# Binding an arginine-rich helical face of a RelE/ParE toxin

A surface that mixes arginines with exposed hydrocarbon poses two chemical problems at once: a binder must accommodate positive charge while covering nonpolar groups closely enough to exclude water. The site studied here, on a type II toxin-antitoxin system RelE/ParE family toxin from Caulobacteraceae, was such a surface, and the binder was an 89-residue miniprotein. Nothing was measured in the laboratory; all structures were computed, and each effect was judged from a model's assessment of the interface.

Target sequence: MRRLDITARARRDTAAALRDSLRNFGPVAVDRYILLIEQAYADLCADPERPGARPDPEISPDLRLYPLRLSRMRVPPEDRVGRPRHIVAFRFDGATVRIVRLLHDGMDLPRRLG

Starting binder: MSEKEKKEKIIKELEELVEILEKKSKKPIYKNSELYEIASLLKIKLKYLKGEISKEESKNELINFLKEHFPELDEPDIADFIIDMYKNN

In silico complex, binder last:
Amino acid sequence: MRRLDITARARRDTAAALRDSLRNFGPVAVDRYILLIEQAYADLCADPERPGARPDPEISPDLRLYPLRLSRMRVPPEDRVGRPRHIVAFRFDGATVRIVRLLHDGMDLPRRLG
Amino acid sequence: MSEKEKKEKIIKELEELVEILEKKSKKPIYKNSELYEIASLLKIKLKYLKGEISKEESKNELINFLKEHFPELDEPDIADFIIDMYKNN
């Protein structure tokens, strides 16, 4: 099990995502989104090469992308986010998973990461 | 919607979010927990938006927080973080 390291920039991304969730869907949606994010990070720490955790060398040679939706079914049904829109950008080594960004799927990823 | 009304709406949203995050972060140990750090950043921004501290005071609070909690950040990274924090959001 790898250590989890979350960058300052990823924390700011998370704040923006949770603010959007609160604005659009209310406080229960925020609770659900927090659970999903925590589940996704745990899943990556257990296996950073899990299905859907794909490299994107055209954006950055050492970043991997993992859509939050791929951890959705590992959250209890009553607490699930219906259509999560964010993608985790991360790096890892033998000891650590580092969360670099939490990106909205509507973003221009090459511009934002390149 | 007036600029004052937009600002009041943002303040209300951030106050509610901070309350949610603080409540969740009170669980005794979240090693690597991001909730406390997110709430702390938002509280600094809230103090500025509510007029309780100046822009310069809030920048200094952000700098001190980032140095304490993210010691790997260098001065250019801190500067960029602060610029982004004060963009209209």
């Amino acid at each position: 099990m790898r250590r989890l390291d979350i960058t300052a920039r990823a924390r700011r991304d998370t704040a923006a995502a949770l603010r959007d969730s609160l604005r659009n869907f209310g406080p229960v949606a925020v609770d659900r989104y927090i659970l999903l994010i925590e589940q996704a990070y745990a899943d990556l720490c257990a296996d950073p090469e899990r299905p859907g955790a794909r490299p994107d060398p055209e954006i950055s040679p050492d970043l991997r992308l993992y859509p939050l939706r791929l951890s959705r079914m590992r959250v209890p049904p009553e607490d699930r986010v219906g259509r999560p829109r964010h993608i985790v950008a991360f790096r890892f080594d033998g000891a650590t998973v580092r969360i670099v960004r939490l990106l909205h799927d509507g973003m221009d990823l090459p511009r934002r990461l390149g | 919607m007036s600029e004052k009304e937009k600002k009041e709406k943002i303040i209300k949203e951030l106050e509610e979010l901070v309350e949610i995050l603080e409540k969740k972060s009170k669980k005794p140990i979240y090693k690597n927990s991001e909730l406390y750090e997110i709430a702390s950043l938002l509280k600094i921004k809230l103090k500025y938006l509510k007029g309780e501290i100046s822009k310069e005071e809030s920048k200094n609070e952000l700098i001190n927080f980032l140095k304490e909690h993210f010691p790997e950040l260098d001065e250019p990274d801190i500067a960029d973080f602060i610029i982004d924090m004060y963009k209209n959001n």

Each variant was compared with the parent sequence, meaning the best design up to that point. Mutations always refer to the binder.

## The first helix and target Arg19

L17Q replaced a leucine in the binder's first helix that lay against target Leu18 and Arg19. Computed binding fell sharply, and the model could not place the variant reliably. Burying a polar amide where leucine had covered hydrocarbon was probably costly.

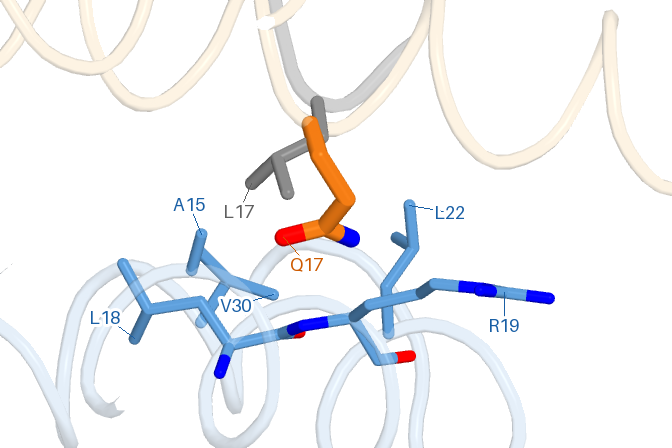
L17Q overlaid on the parent's pose near target Leu18 and Arg19, with the old side chain gray, the new one orange and target residues blue. Only one of the repeated predictions is pictured each time, with dashes for its possible hydrogen bonds; the description keeps to bonds found in a majority of the models.

One turn earlier, E13Y removed a glutamate that formed salt bridges with target Arg19 and Arg23. This was predicted to be very harmful, again leaving no dependable binding geometry. A bulky, neutral ring presumably could not substitute for a carboxylate between two positive charges.

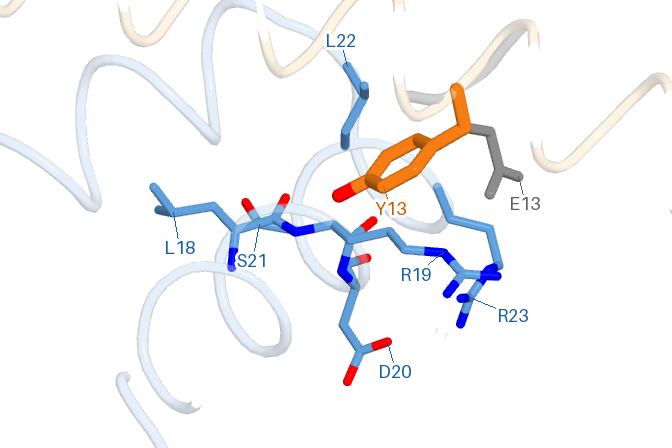
E13Y overlaid on the parent's pose, beside target Arg19 and Arg23.

## The second helix and the rim of the site

E34S shortened a second-helix glutamate that touched target Ile6, Arg11 and Thr14 and hydrogen-bonded to the threonine. The variant ranked higher and became the parent sequence. Serine contacted target Arg11 but lost the hydrogen bond, so the contacts offered no evident reason for the gain.

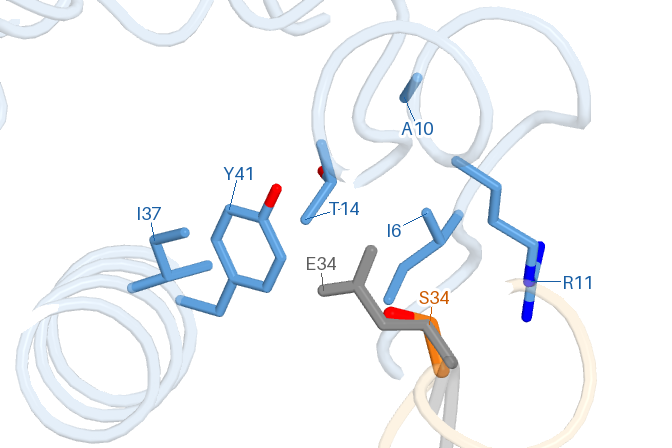
E34S among target Ile6, Arg11 and Thr14.

L35F + D84S changed a leucine resting on target Ile34 and a fourth-helix aspartate paired with target Arg12. By the model, this variant was less likely to bind. The phenylalanine reached target Ile34 and Glu38, while the serine touched Arg12 without a salt bridge, and binder Lys24 and Tyr30 each lost a contact. Either the missing charge or crowding by the ring could have been responsible.

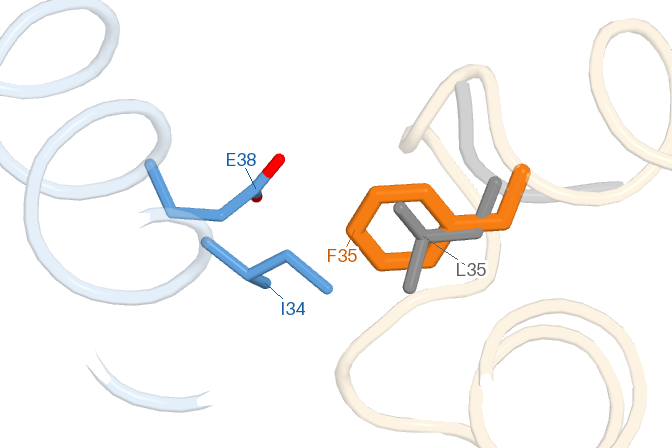
L35F next to target Ile34 and Glu38.

In L14M + I20L, the original first-helix residues grazed target Arg19 and lay on target Pro27, respectively. The pair was predicted to be harmless but no improvement, and was not retained. Methionine settled against target Arg19 and leucine covered Pro27 and Val30, while binder Glu13 lost its salt bridge to Arg19. These gains and losses may have cancelled.

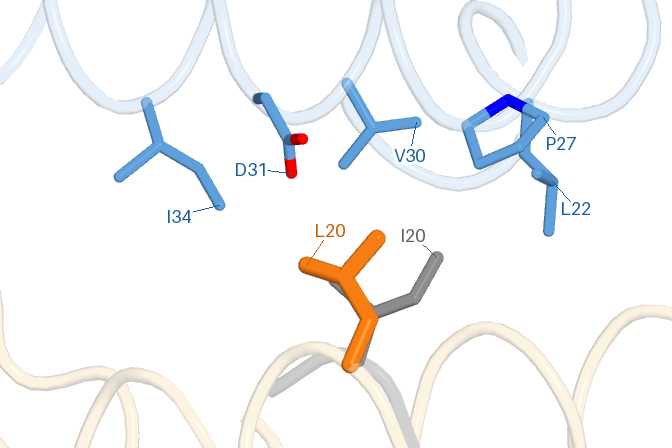
I20L facing target Pro27 and Val30.

K9E + E16I + L41M altered a glutamate lying on target Leu22 and two residues without persistent target contacts. Computed binding went up, and all three mutations were carried forward. Binder Ile16 still touched target Leu22, Met41 reached target Arg11, and Glu9 remained out of contact. Binder Lys45 also no longer sat near the like charge of target Arg19. Added packing or reduced repulsion may have helped, but no mutation was tested alone.

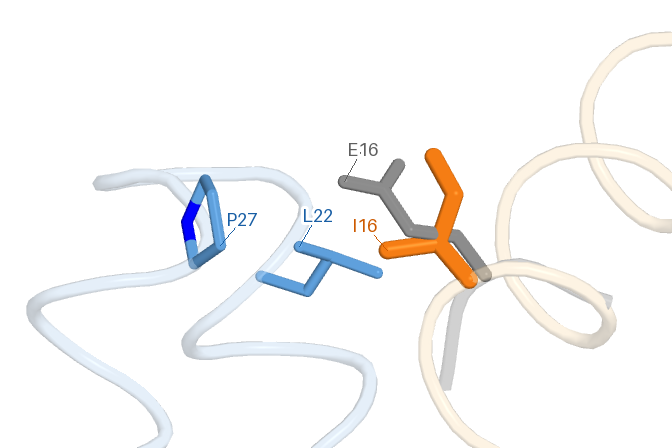
E16I with target Leu22 and Pro27.

L14Q + E37K + D84S combined a change at the leucine skimming target Arg19 with removal of the acids paired with target Arg11 and Arg12. The variant was expected to be a far weaker binder, and no credible complex emerged. Losing both salt bridges while introducing a positive charge near target Arg11 was a plausible cause.

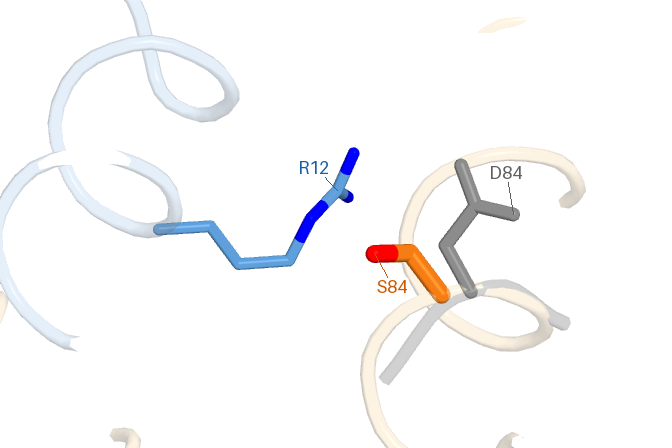
D84S overlaid on the parent's pose, opposite target Arg12.

## The first helix and the loop that follows it

L14I + K24H + Y30K changed that same leucine, a lysine that paired with target Asp31 and touched Ile34, and a loop tyrosine covering target Ile34 and Glu38. The combination ranked lower. Binder Ile14 made no lasting contact, His24 hydrogen-bonded to target Asp31, and Lys30 formed a salt bridge with target Glu38 but left Ile34. The new ion pair perhaps failed to repay the loss of the old one and of the aromatic cover.

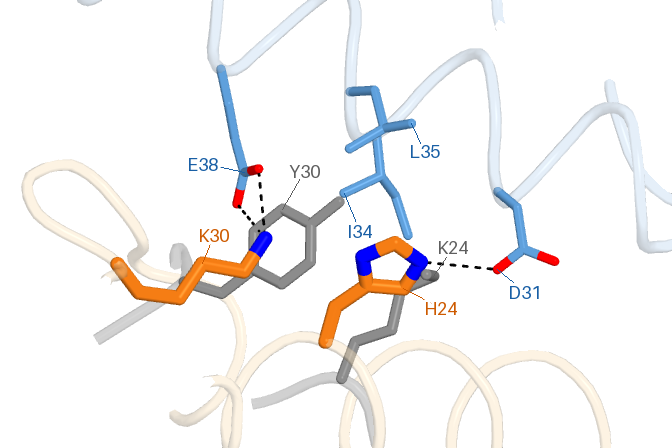
K24H and Y30K opposite target Asp31, Ile34, Leu35 and Glu38.

E13V + L17I replaced the glutamate bridging target Arg19 and Arg23 and the leucine on target Leu18 and Arg19. The model made binding much less likely. Both new residues touched target Arg19 and Leu22, and the isoleucine also reached Leu18 and Val30. Wider nonpolar contact apparently did not offset the lost salt bridges, although β-branched side chains may also have suited the helix poorly.

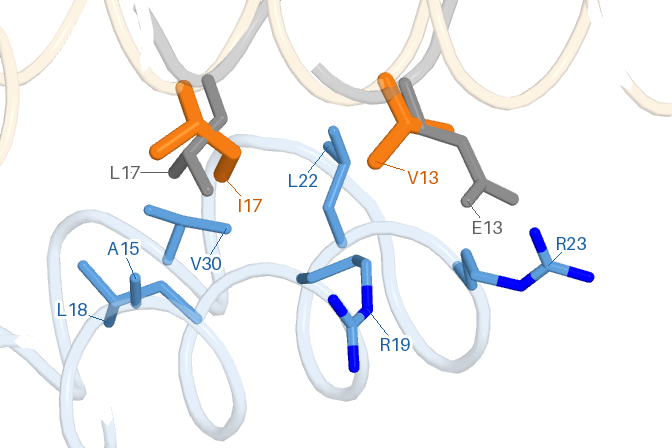
E13V and L17I near target Leu18, Arg19, Leu22 and Arg23.

L17F + Y30W + S33Y enlarged the leucine on target Leu18 and Arg19, the tyrosine on target Ile34 and Glu38, and a loop serine just within reach of Glu38. Computed binding dropped steeply, and the binder shifted. Its Phe17 now lay on target Pro27, Val30 and Asp31, its Trp30 spread from target Thr14 to Glu38, and its Tyr33 met target Arg11. The salt bridge from binder Lys24 disappeared, suggesting that the larger rings did not fit the original arrangement.

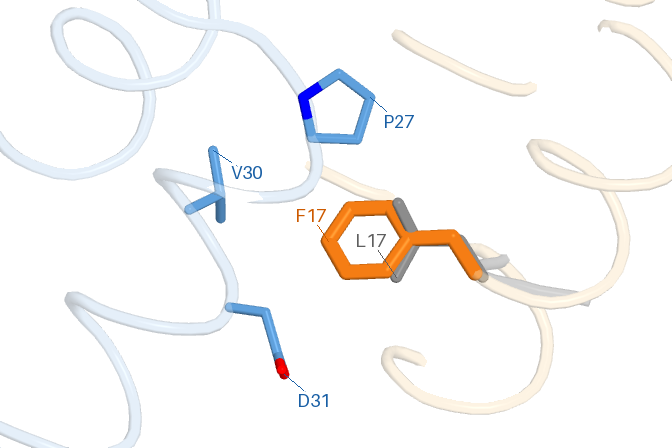
L17F by target Pro27, Val30 and Asp31, with the old binder overlaid on the new pose.

S2D + L17F + P28E joined the same substitution over target Leu18 and Arg19 to changes at two loop residues with no regular target contact. This variant ranked far lower. The phenylalanine kept leucine's partners and added target Leu22, but binder Ile16 lost Leu22 and binder Ile20 left target Pro27 and Val30. The new acids stayed clear of the target, making the ring the likeliest cause, though it was not isolated.

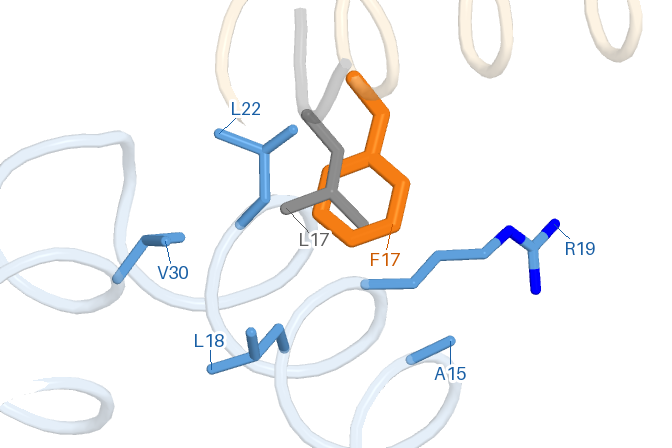
L17F among target Leu18, Arg19 and Leu22.

## Around target Arg11 and Arg12

E37K + F81Y reversed the charge paired with target Arg11 and added a hydroxyl to a fourth-helix ring lying on target Ala8 and Arg12. The change was predicted to be harmful. Tyrosine preserved both contacts, whereas lysine placed a positive charge beside target Arg11, so repulsion was the more natural explanation.

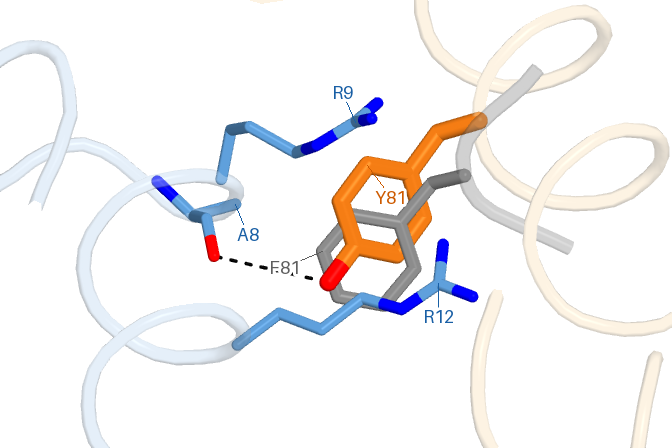
F81Y against target Ala8, Arg9 and Arg12.

I29K + S34E changed a loop isoleucine lacking stable target contact and reverted the serine touching target Ile6 and Arg11. The variant was expected to be a stronger binder and became the parent sequence. Binder Lys29 only brushed target Leu35, while Glu34 regained its hydrogen bond to target Thr14, despite lying near the like charge of target Glu38. Since removing this glutamate had also helped earlier, the gain may have reflected Lys29 or the changed background.

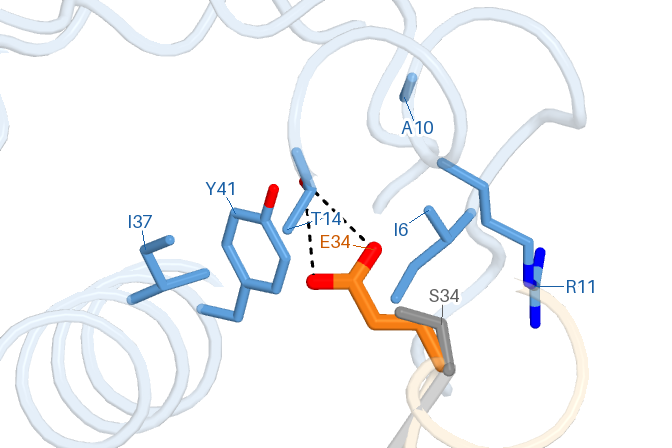
S34E with target Ile6, Arg11 and Thr14.

L17Q + M41I + F81V affected the leucine on target Leu18 and Arg19, the methionine on target Arg11, and the phenylalanine spanning target Ala8, Arg9 and Arg12. Binding became far less likely by the model, which found no convincing placement. L17Q alone had done the same, so the effects of the other mutations could not be read.

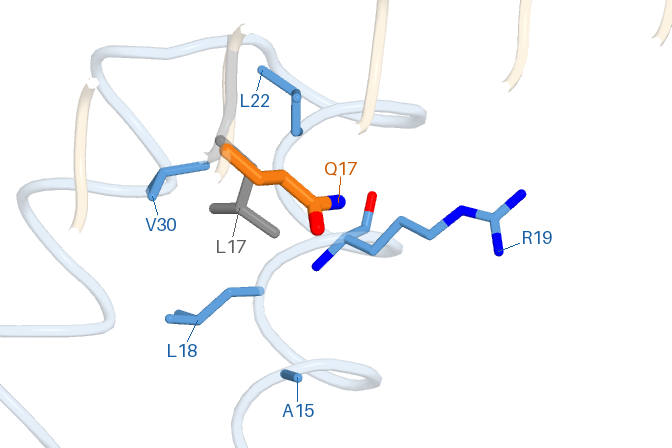
L17Q overlaid on the parent's pose, near target Leu18 and Arg19.

I38R introduced a charge at a second-helix isoleucine nestled against target Arg11, Thr14 and Ala15. The mutation was predicted to be severely harmful. Arginine hydrogen-bonded to the backbone of target Arg11 and touched Thr14, but left Ala15. Although salt bridges appeared elsewhere, binder Ile10, Glu13 and Leu17 each lost a contact. A long, charged side chain probably could not occupy this compact site without disturbing the first helix.

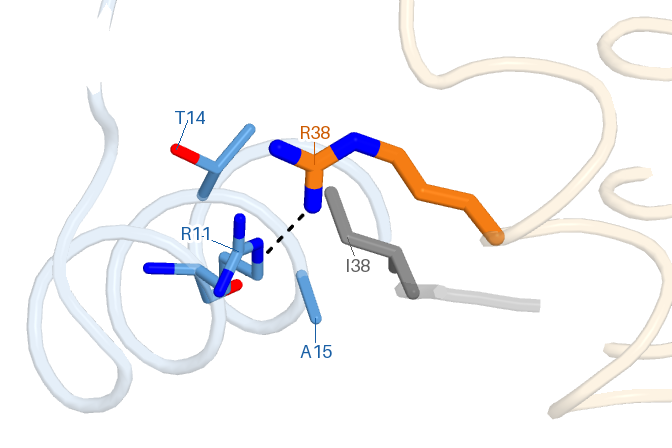
I38R beside target Arg11, Thr14 and Ala15.

## Across the binding face

L14D + I20F + L73I replaced the isoleucine on target Pro27 and Val30 and two leucines in marginal contact with target Arg19 and Ala8, respectively. Computed binding went down. Binder Asp14 paired with target Arg19, but Glu13 lost its own bridge to that arginine. The phenylalanine traded target Pro27 for Asp31, and binder Ile73 remained marginal. One ion pair seemed merely to replace another, while the ring may have disturbed the packing.

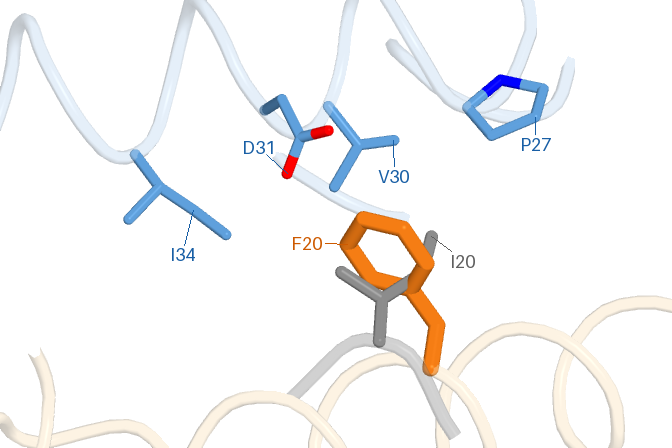
I20F near target Pro27, Val30 and Asp31.

I16E + A39S + Y86F reverted the isoleucine on target Leu22 and changed two helical residues without sustained target contact. Predicted to be helpful, the set entered the parent sequence. Binder Glu16 still touched target Leu22, while Ser39 and Phe86 stayed off the interface. Binder Glu13 and Leu14 gained packing against target Arg19, but other contacts lapsed and Lys45 again approached that arginine. The contacts did not clearly explain the improvement.

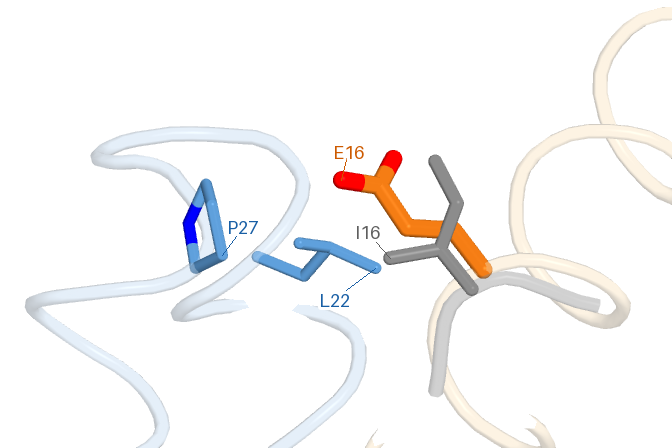
I16E alongside target Leu22 and Pro27.

E37P + D84T replaced the acids paired with target Arg11 and Arg12. A much weaker binder was expected from this variant. Both new residues touched their arginines without forming salt bridges, and binder Glu34 lost its hydrogen bond to target Thr14. Proline, which cannot donate a backbone hydrogen bond, may have compounded the charge loss by distorting the second helix.

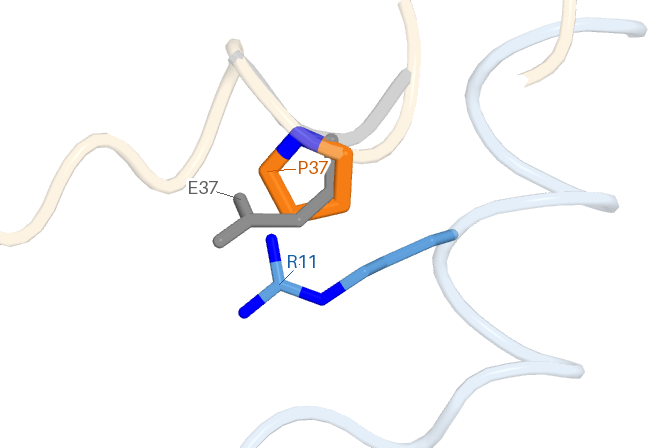
E37P next to target Arg11.

## Requirements of the site

The best design came from the I16E + A39S + Y86F variant: MSEKEKKEEIIKELEELVEILEKKSKKPKYKNSELYEISSMLKIKLKYLKGEISKEESKNELINFLKEHFPELDEPDIADFIIDMFKNN

It ranked far above the start and had a confidently predicted interface. With positions 16 and 34 restored, its net changes were K9E + I29K + A39S + L41M + Y86F. None of these residues contacted the target steadily in the final model, suggesting indirect effects.

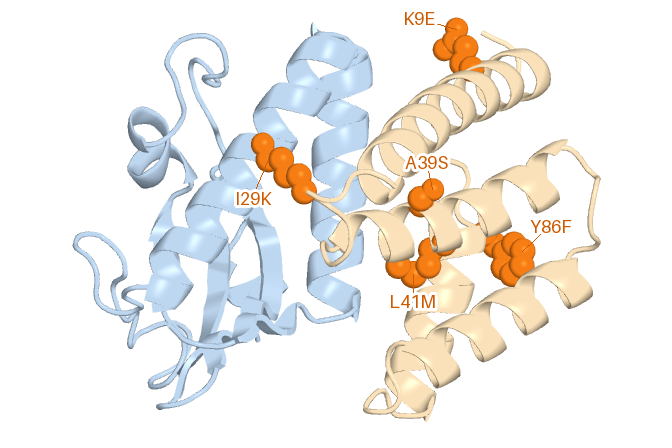
The final complex, with the target pale blue, the binder pale orange and side chains differing from the start as orange spheres.

The predictions favored a nonpolar center of moderate size, with binder Leu17 against target Leu18 and Arg19, and binder Ile38 against target Arg11, Thr14 and Ala15. Around it, they favored carboxylates facing arginines: binder Glu13 for target Arg19 and Arg23, Glu37 for target Arg11, and Asp84 for target Arg12. Binder Asp77 and Asp80 added bridges to target Arg9 and Arg12 but were never varied.

On evidence from combined mutations, the model also preferred an aliphatic residue at binder position 20, lysine at 24 facing target Asp31, and the original aromatic rings at 30 and 81. Binder positions 16 and 34 each accepted two quite different side chains. The predictions argued against polar or charged groups in the center, larger rings at binder positions 17 and 20, lysine or proline at 37, and giving up salt bridges for extra packing.